Scientist: The target is the co-chaperone DjlA N-terminal domain-containing protein from Crocinitomicaceae.

Target sequence: MDNRQNLYYALGIFAYAVAKADGTVQLEEKNELHKIVQEEIDHDMDFTYVEIIFKILQKDKAGFEEVHQWALDALEKGKYYLTEKIKAQFVTVLKRVADAFPPKEQAEHDLINTLIREINDFKVNMTIE

Starting minibinder: SKEEIKKRVRIIKRKMYWALFGILNEFLKRNPDKEKWKEKIAEFDKGLDIVEKLVDEALKAID

Predicted complex (target, then binder):
Amino acid sequence: MDNRQNLYYALGIFAYAVAKADGTVQLEEKNELHKIVQEEIDHDMDFTYVEIIFKILQKDKAGFEEVHQWALDALEKGKYYLTEKIKAQFVTVLKRVADAFPPKEQAEHDLINTLIREINDFKVNMTIE
Amino acid sequence: SKEEIKKRVRIIKRKMYWALFGILNEFLKRNPDKEKWKEKIAEFDKGLDIVEKLVDEALKAID
């Protein structure tokens, strides 16, 4: 349970980073993010973790560098529950967020691609422990 | 300096947000009943707003 929560906190942090890449996160963008996460994440408890962390990041107005590091730390904490299916769900969410809030600069595109690559490259243990 | 004091206030704000998160997270872990979650999440949201307003007032007072 605790480590699984960290996976979905990581998703919320990654999604915030992608939405933040074009500057500010506004109400319309929050509603679209909510819809995307709800459609891709079927289990209501997992969805709730994503929403909670996103609310904190909005209130904190956290900068990209901190958010990026927090996302990696959360992913590491949840790694024992990470599967290839969950990685694919995360990547799909981030790609849809990027499509909904397209970055305007090449550097922002590169940051988003880096986030997606980091999730795809994250080692998934199929070992039961 | 004013800027150093403001920086410390913003760090405190972040710590308060994460403390509220920790309290909520413990509740969610112990109560896997989604109906009970709605009221606690609403309390959490109000807490975030209160912290934000108190901190914004403190920052303005430093100016």

Colleague: All structures and effects on binding here come from a model's predictions, not from measurement.

Scientist: What does D45W do in the binder's second helix?

Colleague: It is strongly disfavored by the calculation. Binder Asp45 packs against target Lys55 and forms a salt bridge with it, whereas the tryptophan variant has no reliable docked arrangement. Losing the charge pair and adding a bulky ring may both contribute. The starting design remains the running best.

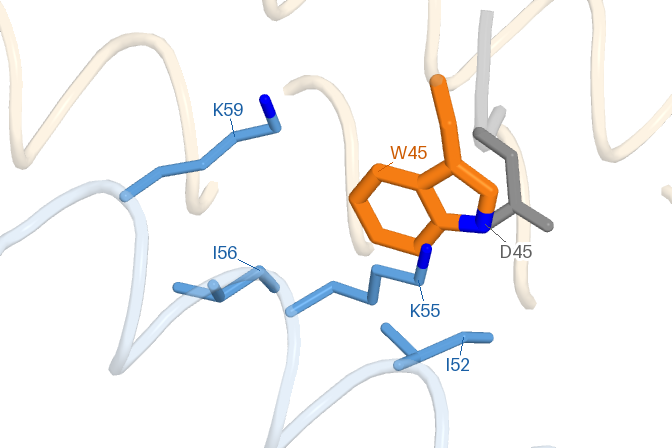
D45W is shown near target Ile52, Lys55, Ile56 and Lys59, with the old side chain gray, the new one orange and target residues blue. Only one of the repeated predictions is pictured each time, with dashes for its possible hydrogen bonds; the description keeps to bonds found in a majority of the models.

Scientist: And D33S, in the loop between the binder's helices?

Colleague: Predicted affinity rises, making this the running best. Neither aspartate nor serine touches the target consistently, although binder Trp37 gains packing against target Asp44. The effect may be indirect, perhaps through loop shape or the removal of a negative charge near an acidic stretch of the target.

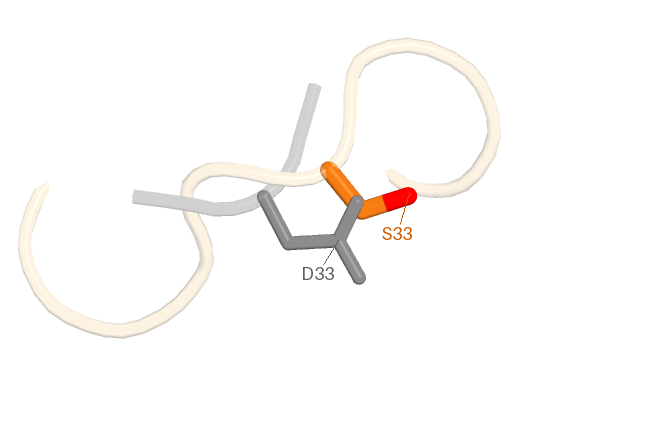
D33S is shown with no target residue close enough to draw.

Scientist: With Ser33 in place, how does R14Q fare in the first helix?

Colleague: It is inferior by the score. Binder Arg14 forms salt bridges with target Asp60 and Glu66 and packs on Asp60 and Trp70. Glutamine hydrogen-bonds to both acids but loses the charge pairing and the Trp70 contact. A neutral amide seems only a partial replacement, so arginine stays.

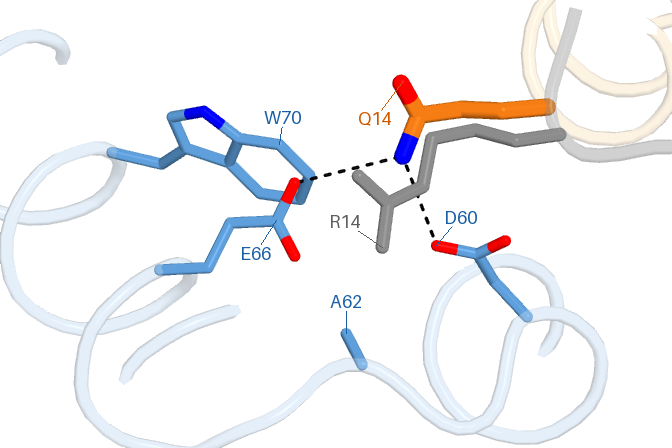
R14Q is shown with target Asp60, Glu66 and Trp70.

Scientist: What about W18M, one turn along that helix?

Colleague: The predicted effect is negative. Binder Trp18 lies against target Tyr9, Ile53 and Ile56, while methionine gives those up and touches Trp70 instead. Binder Lys13 and Tyr17 pick up contacts, but these apparently cannot make up for a broad ring covering that hydrophobic patch.

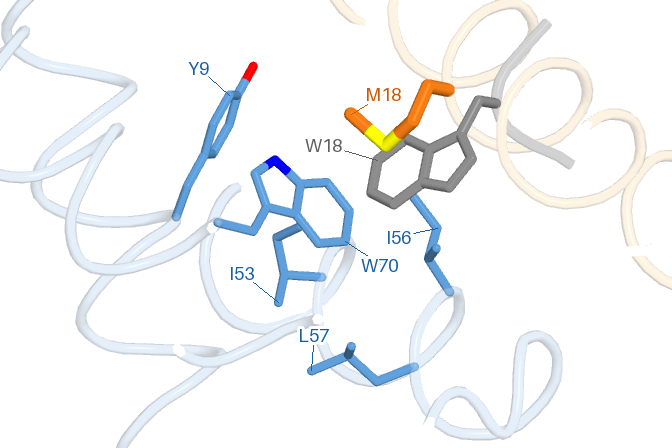
W18M is shown among target Tyr9, Ile53, Ile56, Leu57 and Trp70.

Scientist: Back on the second helix, what happens with D45K?

Colleague: Predicted affinity falls. The new lysine still packs against target Lys55, but like charges replace the salt bridge. Packing also disappears between binder Arg14 and target Trp70, and between binder Lys34 and target Asp44. Together with the tryptophan result, this suggests that the position needs its negative charge.

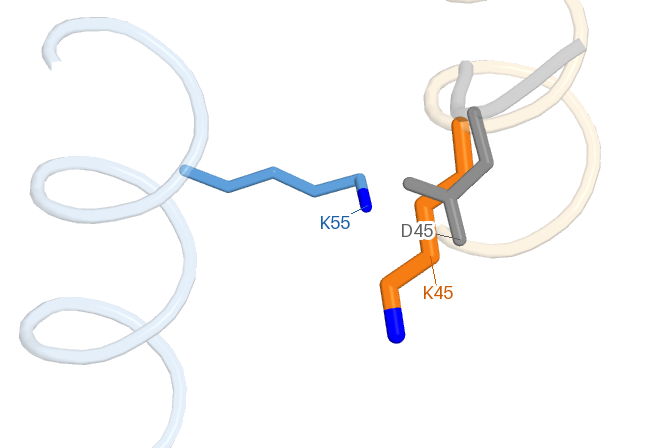
D45K is shown beside target Lys55.

Scientist: How does Y17L+N25D, both in the first helix, compare?

Colleague: The pair is predicted to be helpful and becomes the running best. Binder Leu17 packs on target Lys59 and Asp60, as tyrosine did. Binder Asn25 only grazed target Gln5 and Tyr49, whereas Asp25 packs on Tyr49 and hydrogen-bonds to it, a natural role for a carboxylate beside a hydroxyl.

Elsewhere, binder Lys13 gains a hydrogen bond to the backbone of target Lys59, and binder Asp56 a salt bridge with target Lys61. The substitutions arrive together, so neither can take the credit alone.

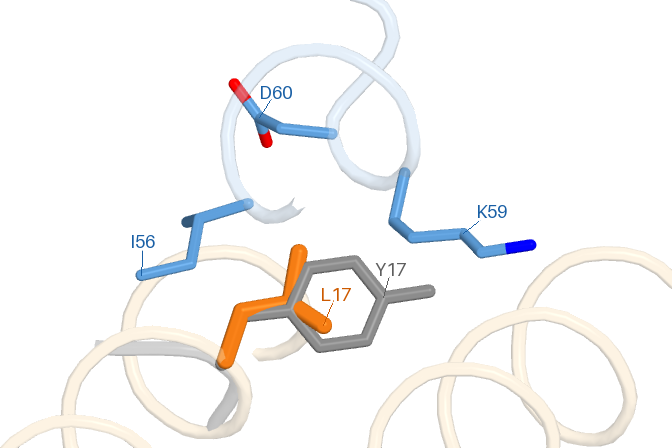
The Y17L substitution is shown with target Ile56, Lys59 and Asp60.

Scientist: Building on that, what does E52R do in the second helix?

Colleague: The predicted effect is strongly negative, and the variant is dropped. Binder Glu52 packs on target Lys59 and forms a salt bridge with it. With arginine, the model cannot place the binder confidently. A positive charge facing Lys59, with target Lys61 nearby, plausibly turns attraction into repulsion.

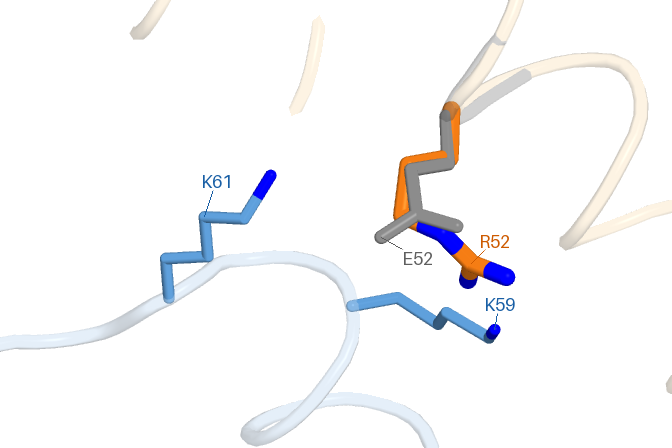
E52R is laid onto the earlier design's pose, near target Lys59 and Lys61.

Scientist: And L28R, toward the end of the first helix?

Colleague: Predicted affinity rises sharply, giving a new running best. Binder Leu28 packed on target Tyr49. Arginine keeps that contact, adds packing on Met45 and forms a salt bridge with Asp46. Its long hydrocarbon stem and charged tip seem well matched to a hydrophobic surface bordered by an acid.

Nearby, binder Lys34 gains a salt bridge with target Asp42. Binder Trp37 swaps packing on target Thr48 for a hydrogen bond to it, and also packs on Tyr49.

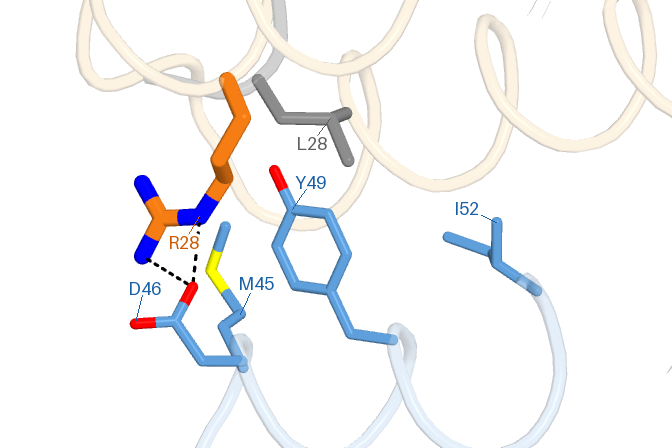
L28R is shown with target Met45, Asp46, Tyr49 and Ile52.

Scientist: What is the effect of W37F in the second helix?

Colleague: It is far inferior by the score. Phenylalanine preserves the packing of binder Trp37 on target Met45 and Tyr49, but loses Ile52 and the hydrogen bond to Thr48. Binder Lys34 and Lys38 also lose contacts with target Asp42 and Ile41, respectively. Tryptophan's larger ring and its NH donor probably both matter.

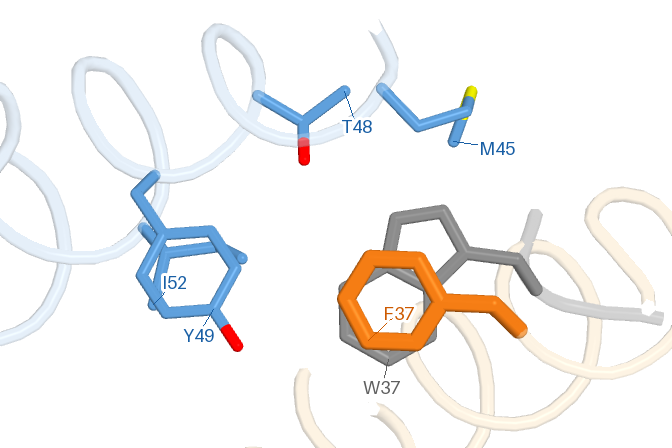
W37F is shown with target Met45, Thr48, Tyr49 and Ile52.

Scientist: How about R14M+L17M in the first helix?

Colleague: That combination is predicted to be very harmful. Binder Met14 only packs on target Asp60, losing arginine's salt bridges and its Trp70 contact. Binder Met17 keeps target Lys59 but loses Asp60, and binder Asp45 and Leu48 stop packing on target Lys55. The missing charge is a likely contributor, given R14Q, but the two effects cannot be separated.

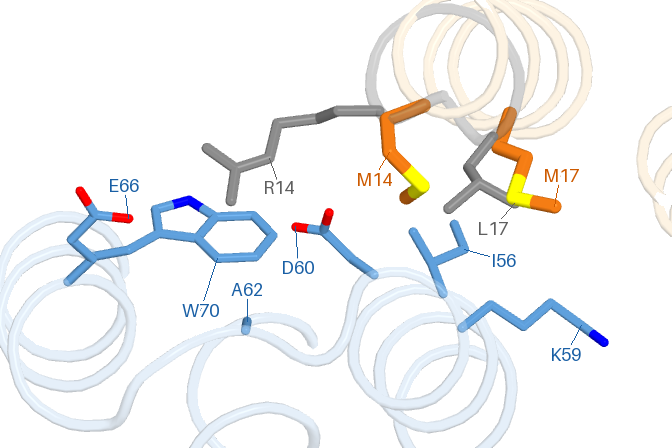
R14M+L17M is shown with target Lys59, Asp60, Glu66 and Trp70.

Scientist: What does P32N do in the loop?

Colleague: It is predicted to be harmless, with no real gain, so the running best keeps proline. Either residue merely brushes target Met45. Binder Lys38 loses its packing on target Ile41, which suggests that this contact is dispensable.

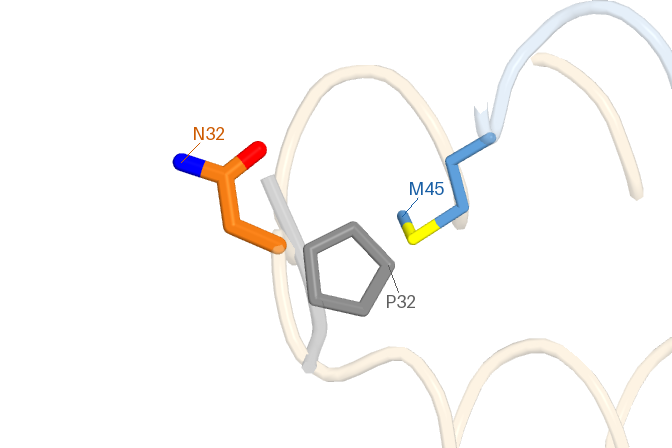
P32N is shown near target Met45.

Scientist: And L48A, in the second helix?

Colleague: Predicted affinity is essentially unchanged. Binder Leu48 packs on target Lys55 and Lys59, and alanine retains only Lys59. Leucine's extra reach appears to add little, though it stays in the running best.

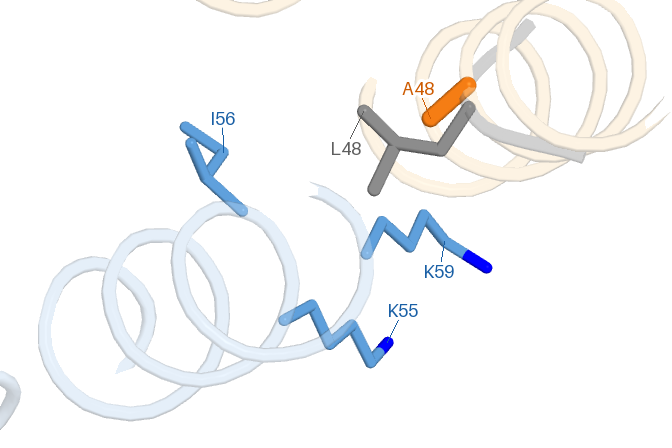
L48A is shown with target Lys55, Ile56 and Lys59.

Scientist: What comes of D25N+S33H, in the first helix and the loop?

Colleague: The calculation disfavors it heavily. In the running best, binder Asp25 hydrogen-bonds to target Gln5 and Tyr49 and packs on Tyr49, while binder Ser33 hardly reaches target Met45. The variant yields no trustworthy complex, so its contacts cannot be compared. Weaker hydrogen bonding or a disturbed loop could be responsible, and neither substitution is isolated.

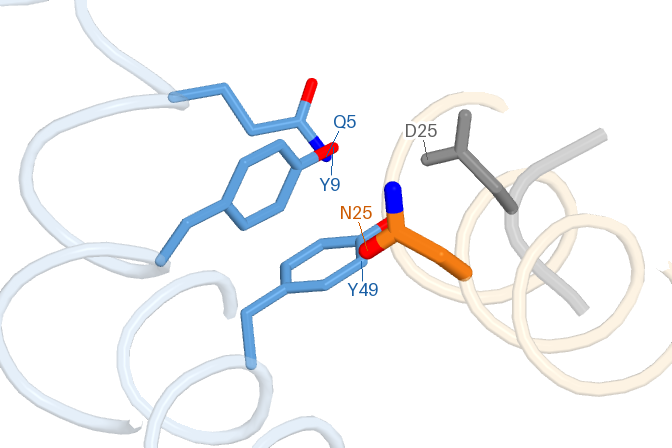
The D25N substitution is laid onto the earlier design's pose, with target Gln5, Tyr9 and Tyr49.

Scientist: How does K34R fare at the start of the second helix?

Colleague: The predicted effect is neutral, and lysine is retained. Binder Lys34 forms a salt bridge with target Asp42, whereas arginine hydrogen-bonds to the backbone of target Ile41. Both pack on target Met45, so one polar contact may simply stand in for the other.

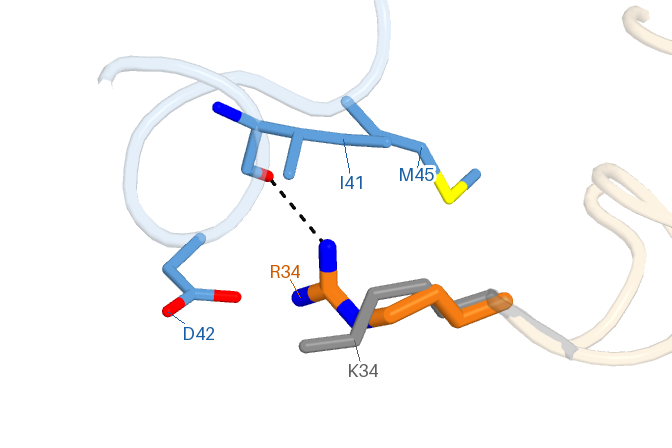
K34R is shown with target Ile41, Asp42 and Met45.

Scientist: What about L48Y?

Colleague: Predicted affinity falls steeply. Binder Tyr48 keeps leucine's packing on target Lys55 and Lys59 and even hydrogen-bonds to the Lys55 backbone. However, binder Arg14 loses target Trp70, binder Leu17 moves from target Lys59 and Asp60 to Ile56, and binder Trp18 gains target Leu57 and Trp70. Since alanine is tolerated, the larger ring may be shifting the first helix into a poorer fit despite the added contacts.

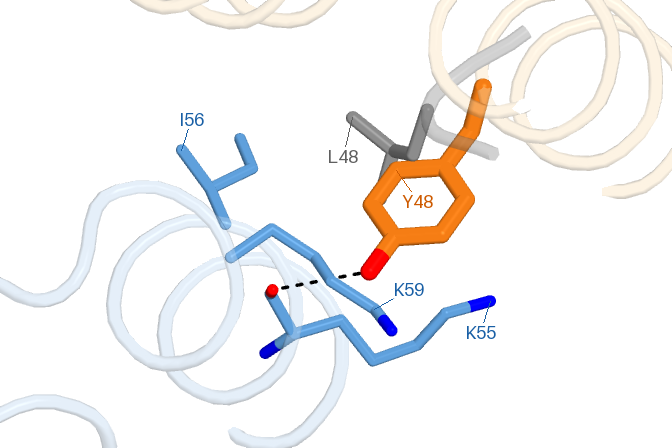
L48Y is shown with target Lys55, Ile56 and Lys59.

Scientist: And R14Y in the first helix?

Colleague: It is much inferior by the score. The model finds no dependable placement to compare with binder Arg14's salt bridges to target Asp60 and Glu66 and its packing on Trp70. Tyrosine is uncharged and more rigid, and this site seems to call for a long, flexible cation.

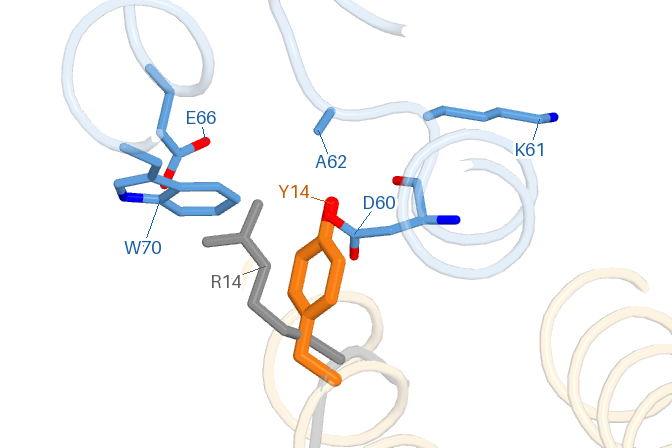
R14Y is laid onto the earlier design's pose, near target Asp60, Glu66 and Trp70.

Scientist: What does R28L+L48N do, with a substitution in each helix?

Colleague: The predicted effect is negative and large. Binder Leu28 packs on target Met45 and Tyr49 but cannot keep arginine's salt bridge with Asp46. Binder Asn48 loses target Lys55 and scarcely meets Lys59. Binder Lys34 switches from target Asp42 to Asp44, and binder Trp37 loses its hydrogen bond to target Thr48. Undoing L28R could explain much of the drop, although asparagine's share is unknown.

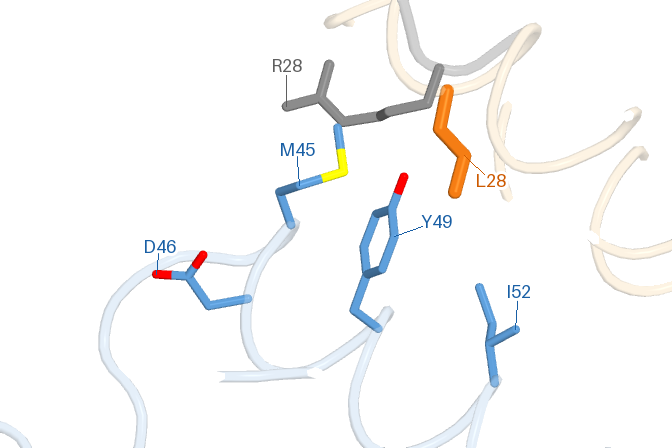
The R28L substitution is shown with target Met45, Asp46, Tyr49 and Ile52.

Scientist: How does K13R compare, in the first helix?

Colleague: It is predicted to be severely harmful. Binder Lys13 hydrogen-bonds to the backbone of target Lys59, while arginine makes only glancing contact with Lys59 and Asp60. Binder Asp45 also loses packing on target Lys55. The charge is unchanged, so side-chain geometry may matter, but these contacts do not fully explain so large a drop.

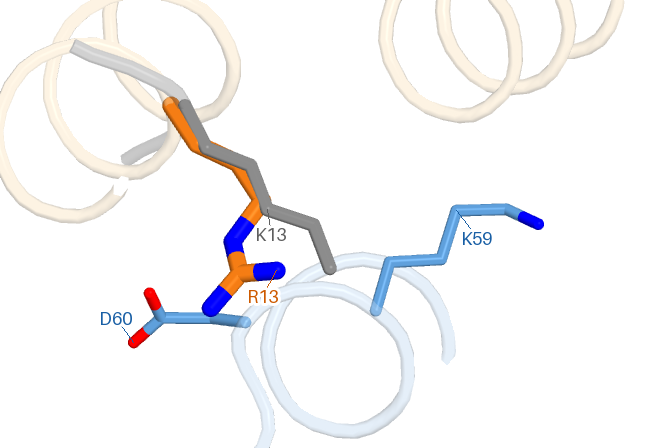
K13R is shown with target Lys59 and Asp60.

Scientist: Which design comes out best overall?

Colleague: The one carrying Y17L+N25D+L28R+D33S, which is far superior to the start by the score and has a confidently predicted interface.

Its sequence is: SKEEIKKRVRIIKRKMLWALFGILDEFRKRNPSKEKWKEKIAEFDKGLDIVEKLVDEALKAID

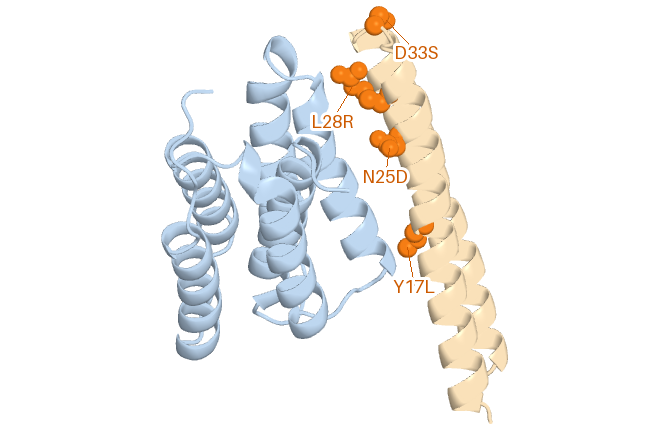
The final complex is shown with the target pale blue, the binder pale orange and the side chains that differ from the start as orange spheres.

Scientist: So what does this target want from a binder?

Colleague: The predictions favor a hydrophobic center flanked by matched charges. Binder Trp18, Phe21, Leu24, Ile41 and Phe44 together cover the target surface around Ile52, Ile53 and Ile56, although only Trp18 among them is varied here. Binder Trp37 combines broad packing with a hydrogen bond to target Thr48.

Around that center, they favor binder Arg14 facing target Asp60 and Glu66, binder Arg28 reaching target Asp46, and binder Lys13 at the backbone of target Lys59. Acids suit binder positions 45 and 52, opposite target Lys55 and Lys59, and binder Asp49 also pairs with Lys59. Serine is preferred to aspartate at binder position 33, while Leu17 and Asp25 are supported as a pair.

There is some freedom in the binder for asparagine at 32, arginine at 34 and alanine at 48. The predictions argue against positive charges facing the target's lysines, bulky rings at 45 or 48, uncharged residues at 14, arginine at 13, and smaller replacements for either interface tryptophan.